Interviewer: The site on our target, a DUF892 family protein from Halobacteria, is mostly helical and mixes hydrophobic side chains with charged ones. How does a binder cover such a surface when burying a charge costs it its water?

The target is: MSDHQTEVRDFRDLFVAELEGVYDMELKLVDALEEMSGAATNDNLSKGFAIHRTETETQVEHVEAAFDALGREPTRRDNRIVDGLLAERERFDAGVSDDAVLNTYYLTAAIATERFEITSYEGLLVTAEQANLGADVTEPLERNLEQEAKTLRKLQALVEGTDGRTLWDRLPGSKRS

The starting minibinder, of 74 residues, is: SRREELFARFRERLSFFSDSNLDRVIRFLEAFDDDELEKLLENPEFDAAEKALKASGEKDIQQFFISIFFIISQ

Here is the predicted structure of the unmutated complex.
């Protein structure tokens, strides 16, 4: 059969295209985390990548559950944004030897990735509402969004704690200071 | 509440830290839910991380936060 791009004619088509892109993203992240875990010379980074790989594998299962609820086989649609995120990480990793600098880079790069994942899942849920899709499609995606939001909060807290400052500490009248 | 009791336990257990570092640790712990916090209190790896930070004279607080993050994330 000839090679075709999926046409997007309605909200259901858009949802499927977006879901396929999220599926590709999660699978690429699983592979990248495995590679980074094996290549990291810092033990804590290696463990962190391995733990996050396991969490991401659970998120892949939830995306597959959304496909099942649609009555569709899981398919991938090339996610060029995640390709860019991964390429930037690889370039930077090759150039940095100081552990504190590298740790800060990985934490902030992880935050950027989590924000993209959150945005992607929020987009899926908005499109699902427009396509009038049921809870059996959206509930596993909502679980992923909640997990990503929790991960983002934990990463932000870790960045704050490790550099000794927070955005809130720098602002007059912050809720803490 | 359960959360208030958990944070009281953390504040008591970590009371030997400087006030600044205790505040930093408590703010970090606020990112975690009650089940995660209770798991941390019961985990012997947390005892090890706490002892390591004490031994460093509270100079290695970055490693302490990383250790806590990984203990809870398992």
């Amino acid at each position: 059969m000839s090679d075709h791009q999926t046409e997007v004619r309605d909200f259901r088509d858009l949802f499927v295209a977006e879901l396929e892109g999220v599926y590709d993203m999660e699978l690429k992240l699983v592979d990248a985390l495995e590679e980074m875990s094996g290549a990291a010379t810092n033990d804590n980074l290696s463990k962190g990548f391995a733990i996050h790989r396991t969490e991401t594998e659970t998120q892949v299962e939830h995306v597959e559950a959304a496909f099942d609820a649609l009555g569709r086989e899981p398919t991938r649609r090339d996610n060029r944004i995640v390709d860019g995120l991964l390429a930037e990480r690889e370039r930077f990793d090759a150039g940095v030897s100081d552990d504190a600098v590298l740790n800060t880079y990985y934490l902030t790069a992880a935050i950027a990735t989590e924000r993209f994942e959150i945005t992607s899942y929020e987009g899926l849920l908005v499109t699902a509402e427009q396509a009038n899709l049921g809870a059996d499609v959206t509930e596993p995606l909502e679980r992923n969004l909640e997990q990503e939001a929790k991960t983002l909060r934990k990463l932000q807290a870790l960045v704050e704690g490790t550099d000794g400052r927070t955005l809130w500490d720098r602002l007059p009248g912050s809720k803490r200071s | 509440s359960r959360r208030e009791e958990l944070f009281a336990r953390f504040r008591e257990r970590l009371s030997f830290f400087s006030d600044s570092n205790l505040d930093r640790v408590i703010r970090f712990l606020e990112a975690f839910d009650d089940d995660e916090l209770e798991k941390l209190l019961e985990n012997p790896e947390f005892d090890a991380a706490e002892k390591a930070l004490k031994a460093s004279g509270e100079k290695d607080i970055q490693q302490f936060f990383i250790s806590i993050f990984f203990i809870i994330s398992q």

Designer: We can follow that mutation by mutation, comparing each design with the baseline, the best one so far. Every structure, and every gain, loss or tie, is computed rather than measured.

Interviewer: I'm deciding whether to order F32D. Does it bind better or worse than the start?

Designer: Worse; predicted binding drops. Binder F32, in a loop, rests against target K154, and with aspartate there is no reliable pose. The lysine's hydrocarbon stem may need cover more than its tip needs another acid.

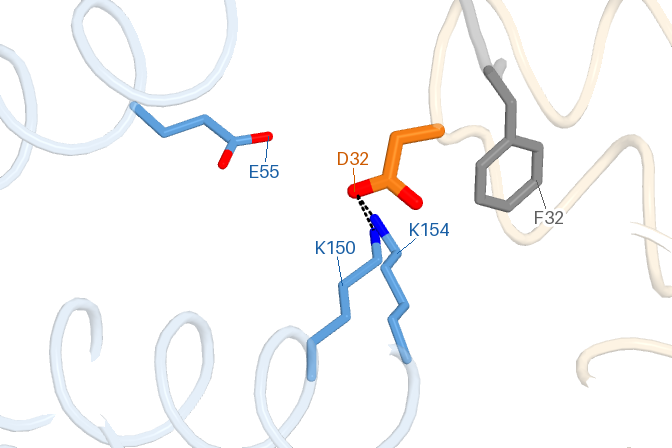
F32D near target E55, K150 and K154, with the old binder overlaid on the new pose, the old side chain gray, the new orange and target residues blue. Dashes in these pictures mark polar contacts in a single prediction; the discussion ignores those that don't recur across predictions.

Interviewer: Tell me how F28W with I66N compares.

Designer: Worse, as modelled. Binder F28 in helix 2 lies against target A157 and L158, while I66 in helix 5 meets target N44. The mutant has no settled placement. Crowding by tryptophan or lost hydrophobic surface at 66 could be responsible.

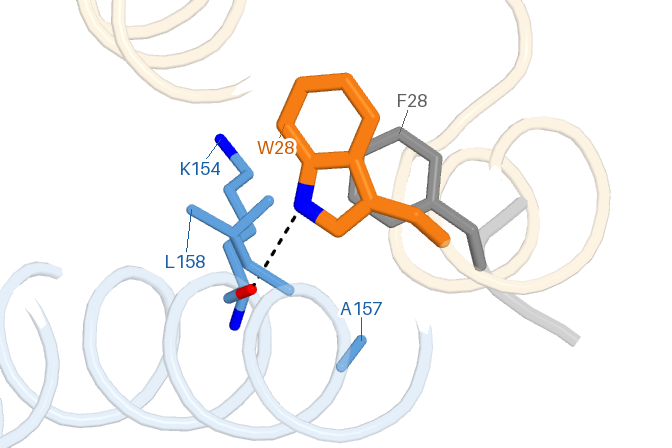
F28W beside target K154, A157 and L158.

Interviewer: If we swap in A31W, does the binder hold on any differently?

Designer: Yes, it is predicted to lose hold. Binder A31 in helix 2 only grazes target R153, K154 and A157. Tryptophan leaves the docking uncertain, perhaps because its rigid rings don't fit there.

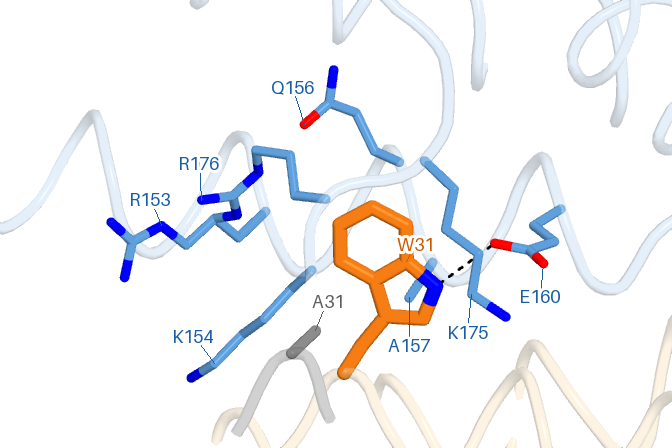
A31W with target residues including R153, K154 and A157.

Interviewer: Evaluate the effect of F65M on affinity.

Designer: No discernible effect is predicted. Binder F65 in helix 5 touches target G161 and T162; flexible methionine keeps both and reaches L158. Binder I66 also meets target N103, and binder S67 hydrogen-bonds to target N44. These additions bring no evident benefit, so F65 stays.

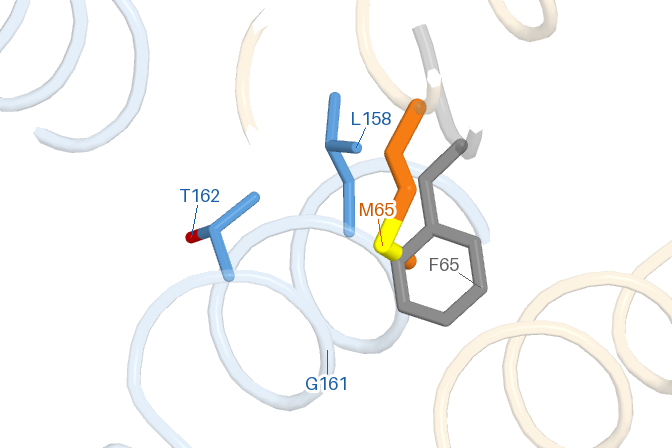
F65M beside target L158, G161 and T162.

Interviewer: Do Q62H, Q63W and F65Y together improve affinity?

Designer: No, computed affinity drops. In the baseline's helix 5, Q62 and F65 lean on target T162, and Q63 hydrogen-bonds to target N44. No dependable pose emerges afterwards, so the contacts can't tell us which mutation hurts.

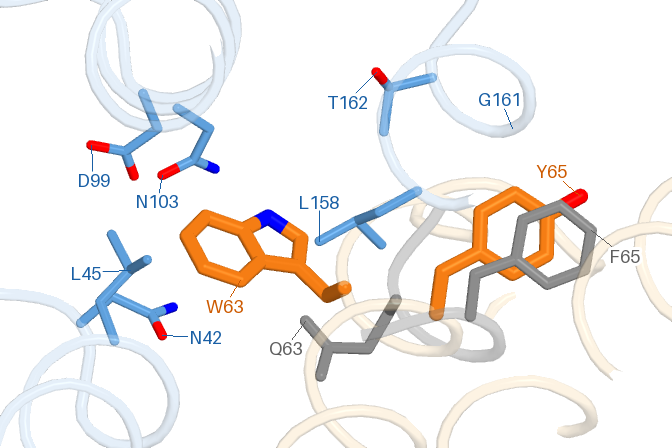
F65Y and Q63W with target residues including N42, L45, G161 and T162.

Interviewer: Would a design with A31Q, F65Q and F70L bind better or worse?

Designer: Neither; it's predicted to be about the same. The binder shifts, with Q31 skimming the same residues as alanine and Q65 only brushing target L158. In helix 5, L70 keeps target N44 and trades G48 for K47. Neither aromatic ring seems essential, but the start remains the baseline.

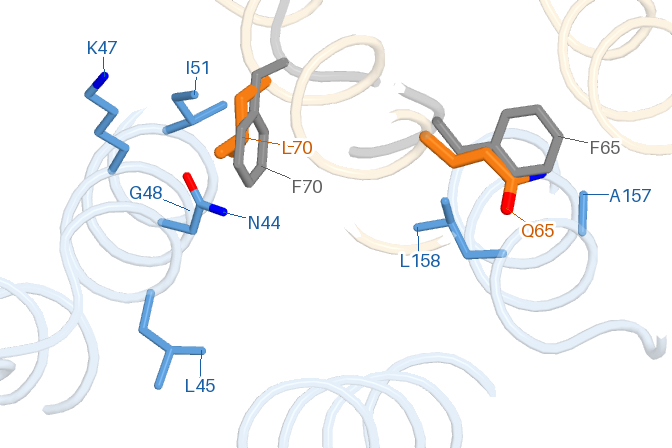
F70L and F65Q with target residues including N44, K47, G48 and L158.

Interviewer: Tell me whether I72S leaves binding better or worse.

Designer: Better, by prediction. Binder I72 in helix 5 has no steady partner, whereas serine hydrogen-bonds to target K154. Its hydroxyl plausibly suits the lysine's charged tip. Binder A31 also settles against target R153, while binder F70 leaves target N44. I72S joins the baseline.

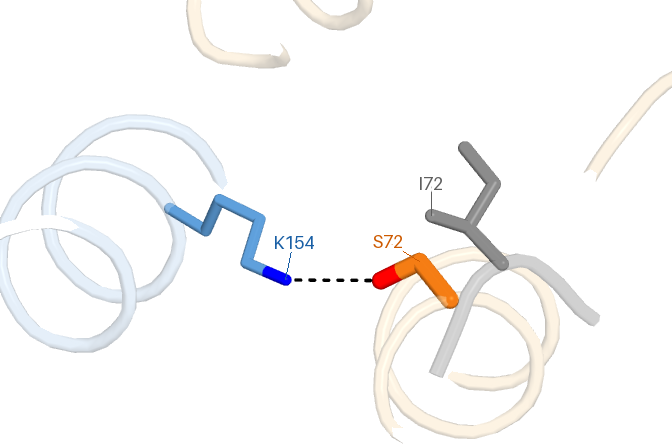
I72S beside target K154.

Interviewer: Does swapping in E36D change the hold?

Designer: Not really; the modelled hold is as before. In binder helix 3, the shorter acid keeps the salt bridge to target K154, although both it and binder A31 stop packing against that lysine. The charge pairing may be what counts. We keep E36.

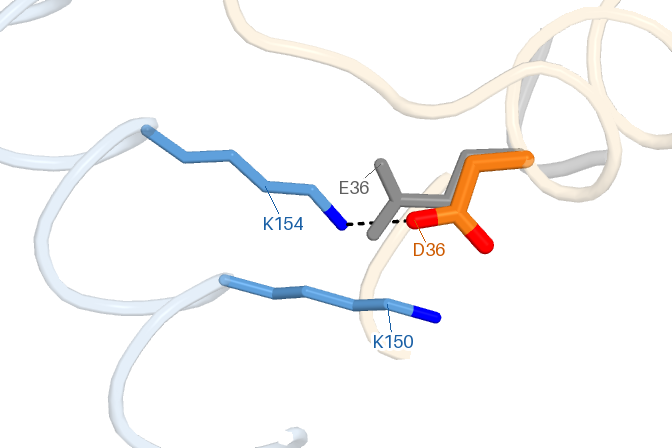
E36D beside target K150 and K154.

Interviewer: What effect does F70I have on affinity?

Designer: None that the prediction distinguishes. Binder F70 lies over target G48, while isoleucine touches target N44, K47 and I51. This position seems to accept different hydrophobic shapes, and the baseline stands.

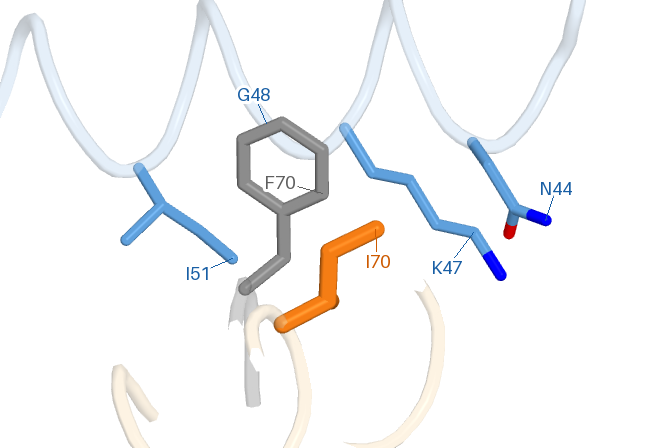
F70I among target N44, K47, G48 and I51.

Interviewer: Does A31E improve affinity?

Designer: No, expected affinity drops. Binder A31 now nestles against target R153 and K154, yet glutamate yields no convincing pose despite those positive neighbours. It may lose water without reaching a good salt bridge.

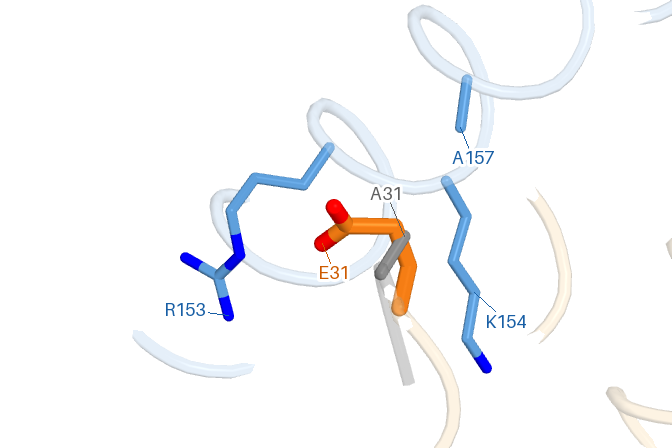
A31E beside target R153, K154 and A157.

Interviewer: Suppose I order F28N, A31Q and S73E together. Better or worse?

Designer: Much worse; predicted binding falls sharply, and the pose is unresolved. In the baseline, F28 covers target A157 and L158, A31 meets target R153 and K154, and S73 in helix 5 grazes target I51, E55 and K154. Losing the ring or placing an acid near E55 could each hurt, but neither is isolated.

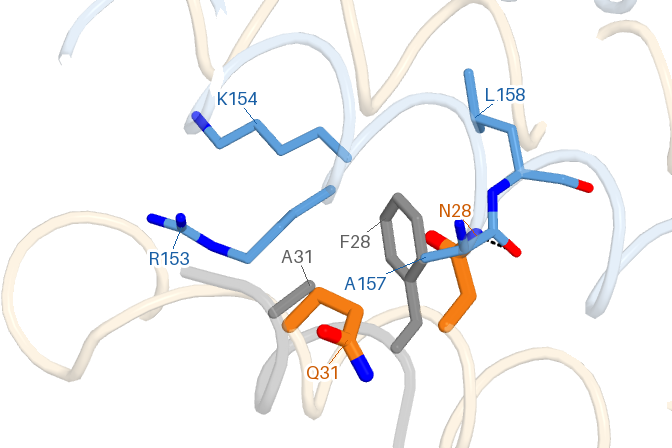
A31Q and F28N beside target R153, K154, A157 and L158.

Interviewer: Tell me where F65R with I71T leaves binding.

Designer: Better, in the model. Binder F65 touches target L158 and G161. Arginine keeps L158, hydrogen-bonds to the target's A157 backbone and forms a salt bridge with its E160. Position 71, also in helix 5, has no steady contact either way. As the pose shifts, binder R24 also pairs with E160, and binder Q62 leaves target T162 to bond to the L158 backbone. Arginine looks the likelier cause, though the mutations aren't separated. Both carry forward.

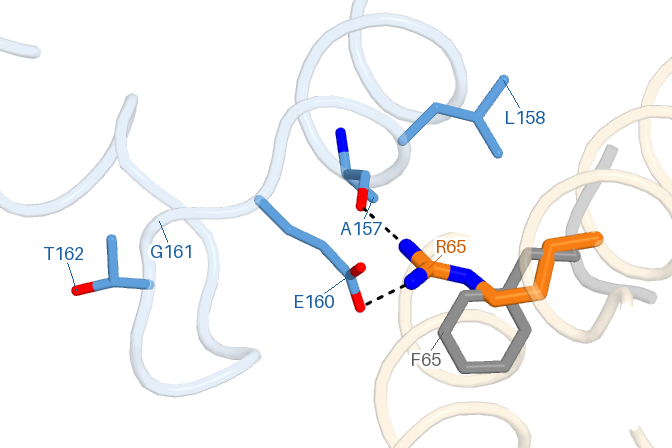
F65R with target residues including A157, L158 and E160.

Interviewer: If we swap in S73L, is the hold any different?

Designer: Yes, it is predicted to hold on better. Binder S73 hardly reaches target I51, H52 and E55, whereas leucine sits against H52 and E55, probably filling space that serine leaves open. S73L is kept.

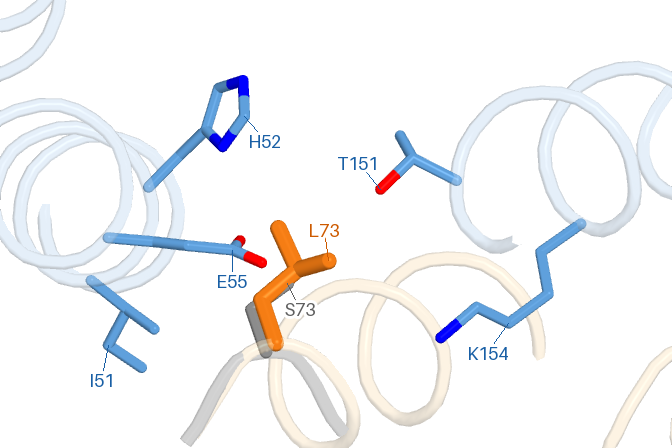
S73L with target residues including I51, H52 and E55.

Interviewer: Evaluate E36D, E45D and S67Q together.

Designer: Computed affinity increases. Binder D36 now pairs with target K150 as well as K154. D45, in binder helix 4, preserves the salt bridge to target K47, and Q67 in helix 5 rests on target N44, which serine only brushes. Binder A31 loses its contact with K154. E36D alone is neutral on an earlier baseline, so the gain may depend on its companions or the changed setting. All three enter the baseline.

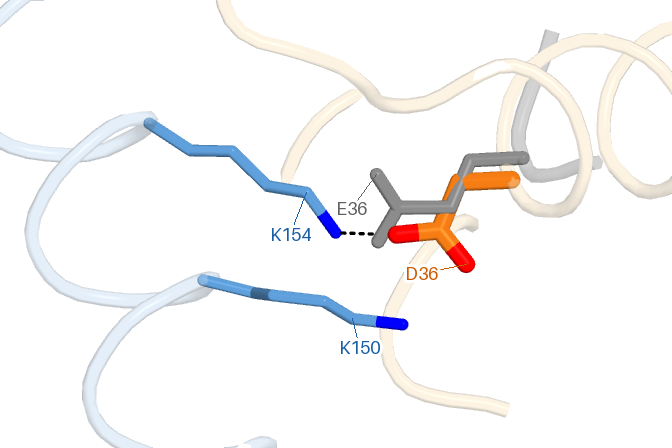
E36D with target K150 and K154.

Interviewer: Does F32D with D45Q improve affinity?

Designer: No, predicted affinity drops steeply. Binder D32 still touches target K154 and even adds a salt bridge, but binder Q45 gives up the bridge to target K47 and merely skims I51. Losing that pairing, the aromatic cover, or both apparently outweighs the new bridge.

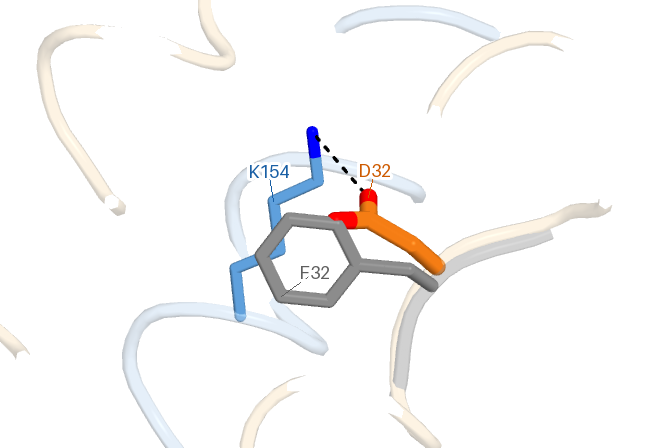
F32D beside target K154.

Interviewer: I'm considering Q67Y. Does it bind better or worse than the baseline?

Designer: Far worse; modelled binding drops heavily. Like glutamine, binder Y67 lies against target N44, and it adds a hydrogen bond to target K47. The contacts don't explain this loss.

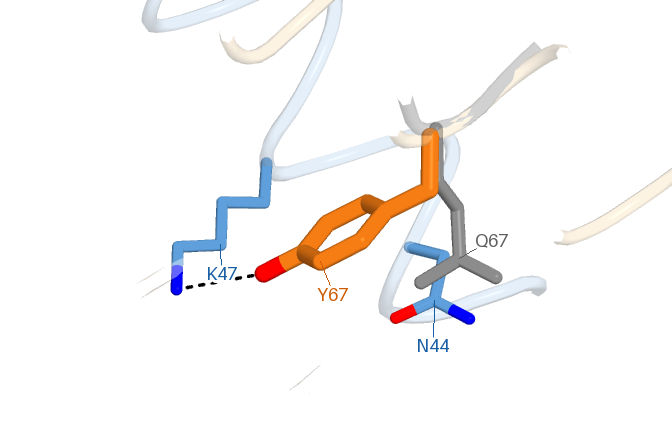
Q67Y beside target N44 and K47.

Interviewer: Which design comes out best overall?

Designer: The one carrying E36D, E45D, F65R, S67Q, I71T, I72S and S73L. It is predicted to bind far better than the start, with a confidently modelled interface.

Its sequence is: SRREELFARFRERLSFFSDSNLDRVIRFLEAFDDDDLEKLLENPDFDAAEKALKASGEKDIQQFRIQIFFTSLQ

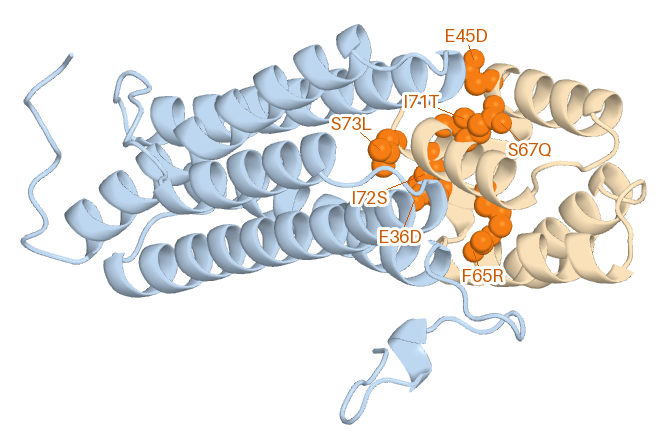
The whole final complex, with the target pale blue, the binder pale orange and side chains that differ from the start as orange spheres.

Interviewer: So what does this target want from a binder?

Designer: The predictions favor a hydrophobic centre ringed by matched charges. Binder F28 and F69 cover the target helix around K154 and L158, with F32 against that same lysine. Binder L73 reaches target H52 and E55, while position 70 tolerates several hydrophobic shapes.

Around that centre, they favor binder acids at 33, 36 and 45 facing target K150, K154 and K47, and arginines at 24 and 65 facing target E160. Serine at 72 and glutamine at 62 supply hydrogen bonds, and glutamine at 67 meets target N44.

They argue against tryptophan or glutamate at binder position 31, aspartate at 32 and tyrosine at 67. Replacing F28 or neutralizing D45 also looks risky, though that evidence comes only from combined mutations. An added salt bridge or hydrogen bond does not by itself mean better predicted binding.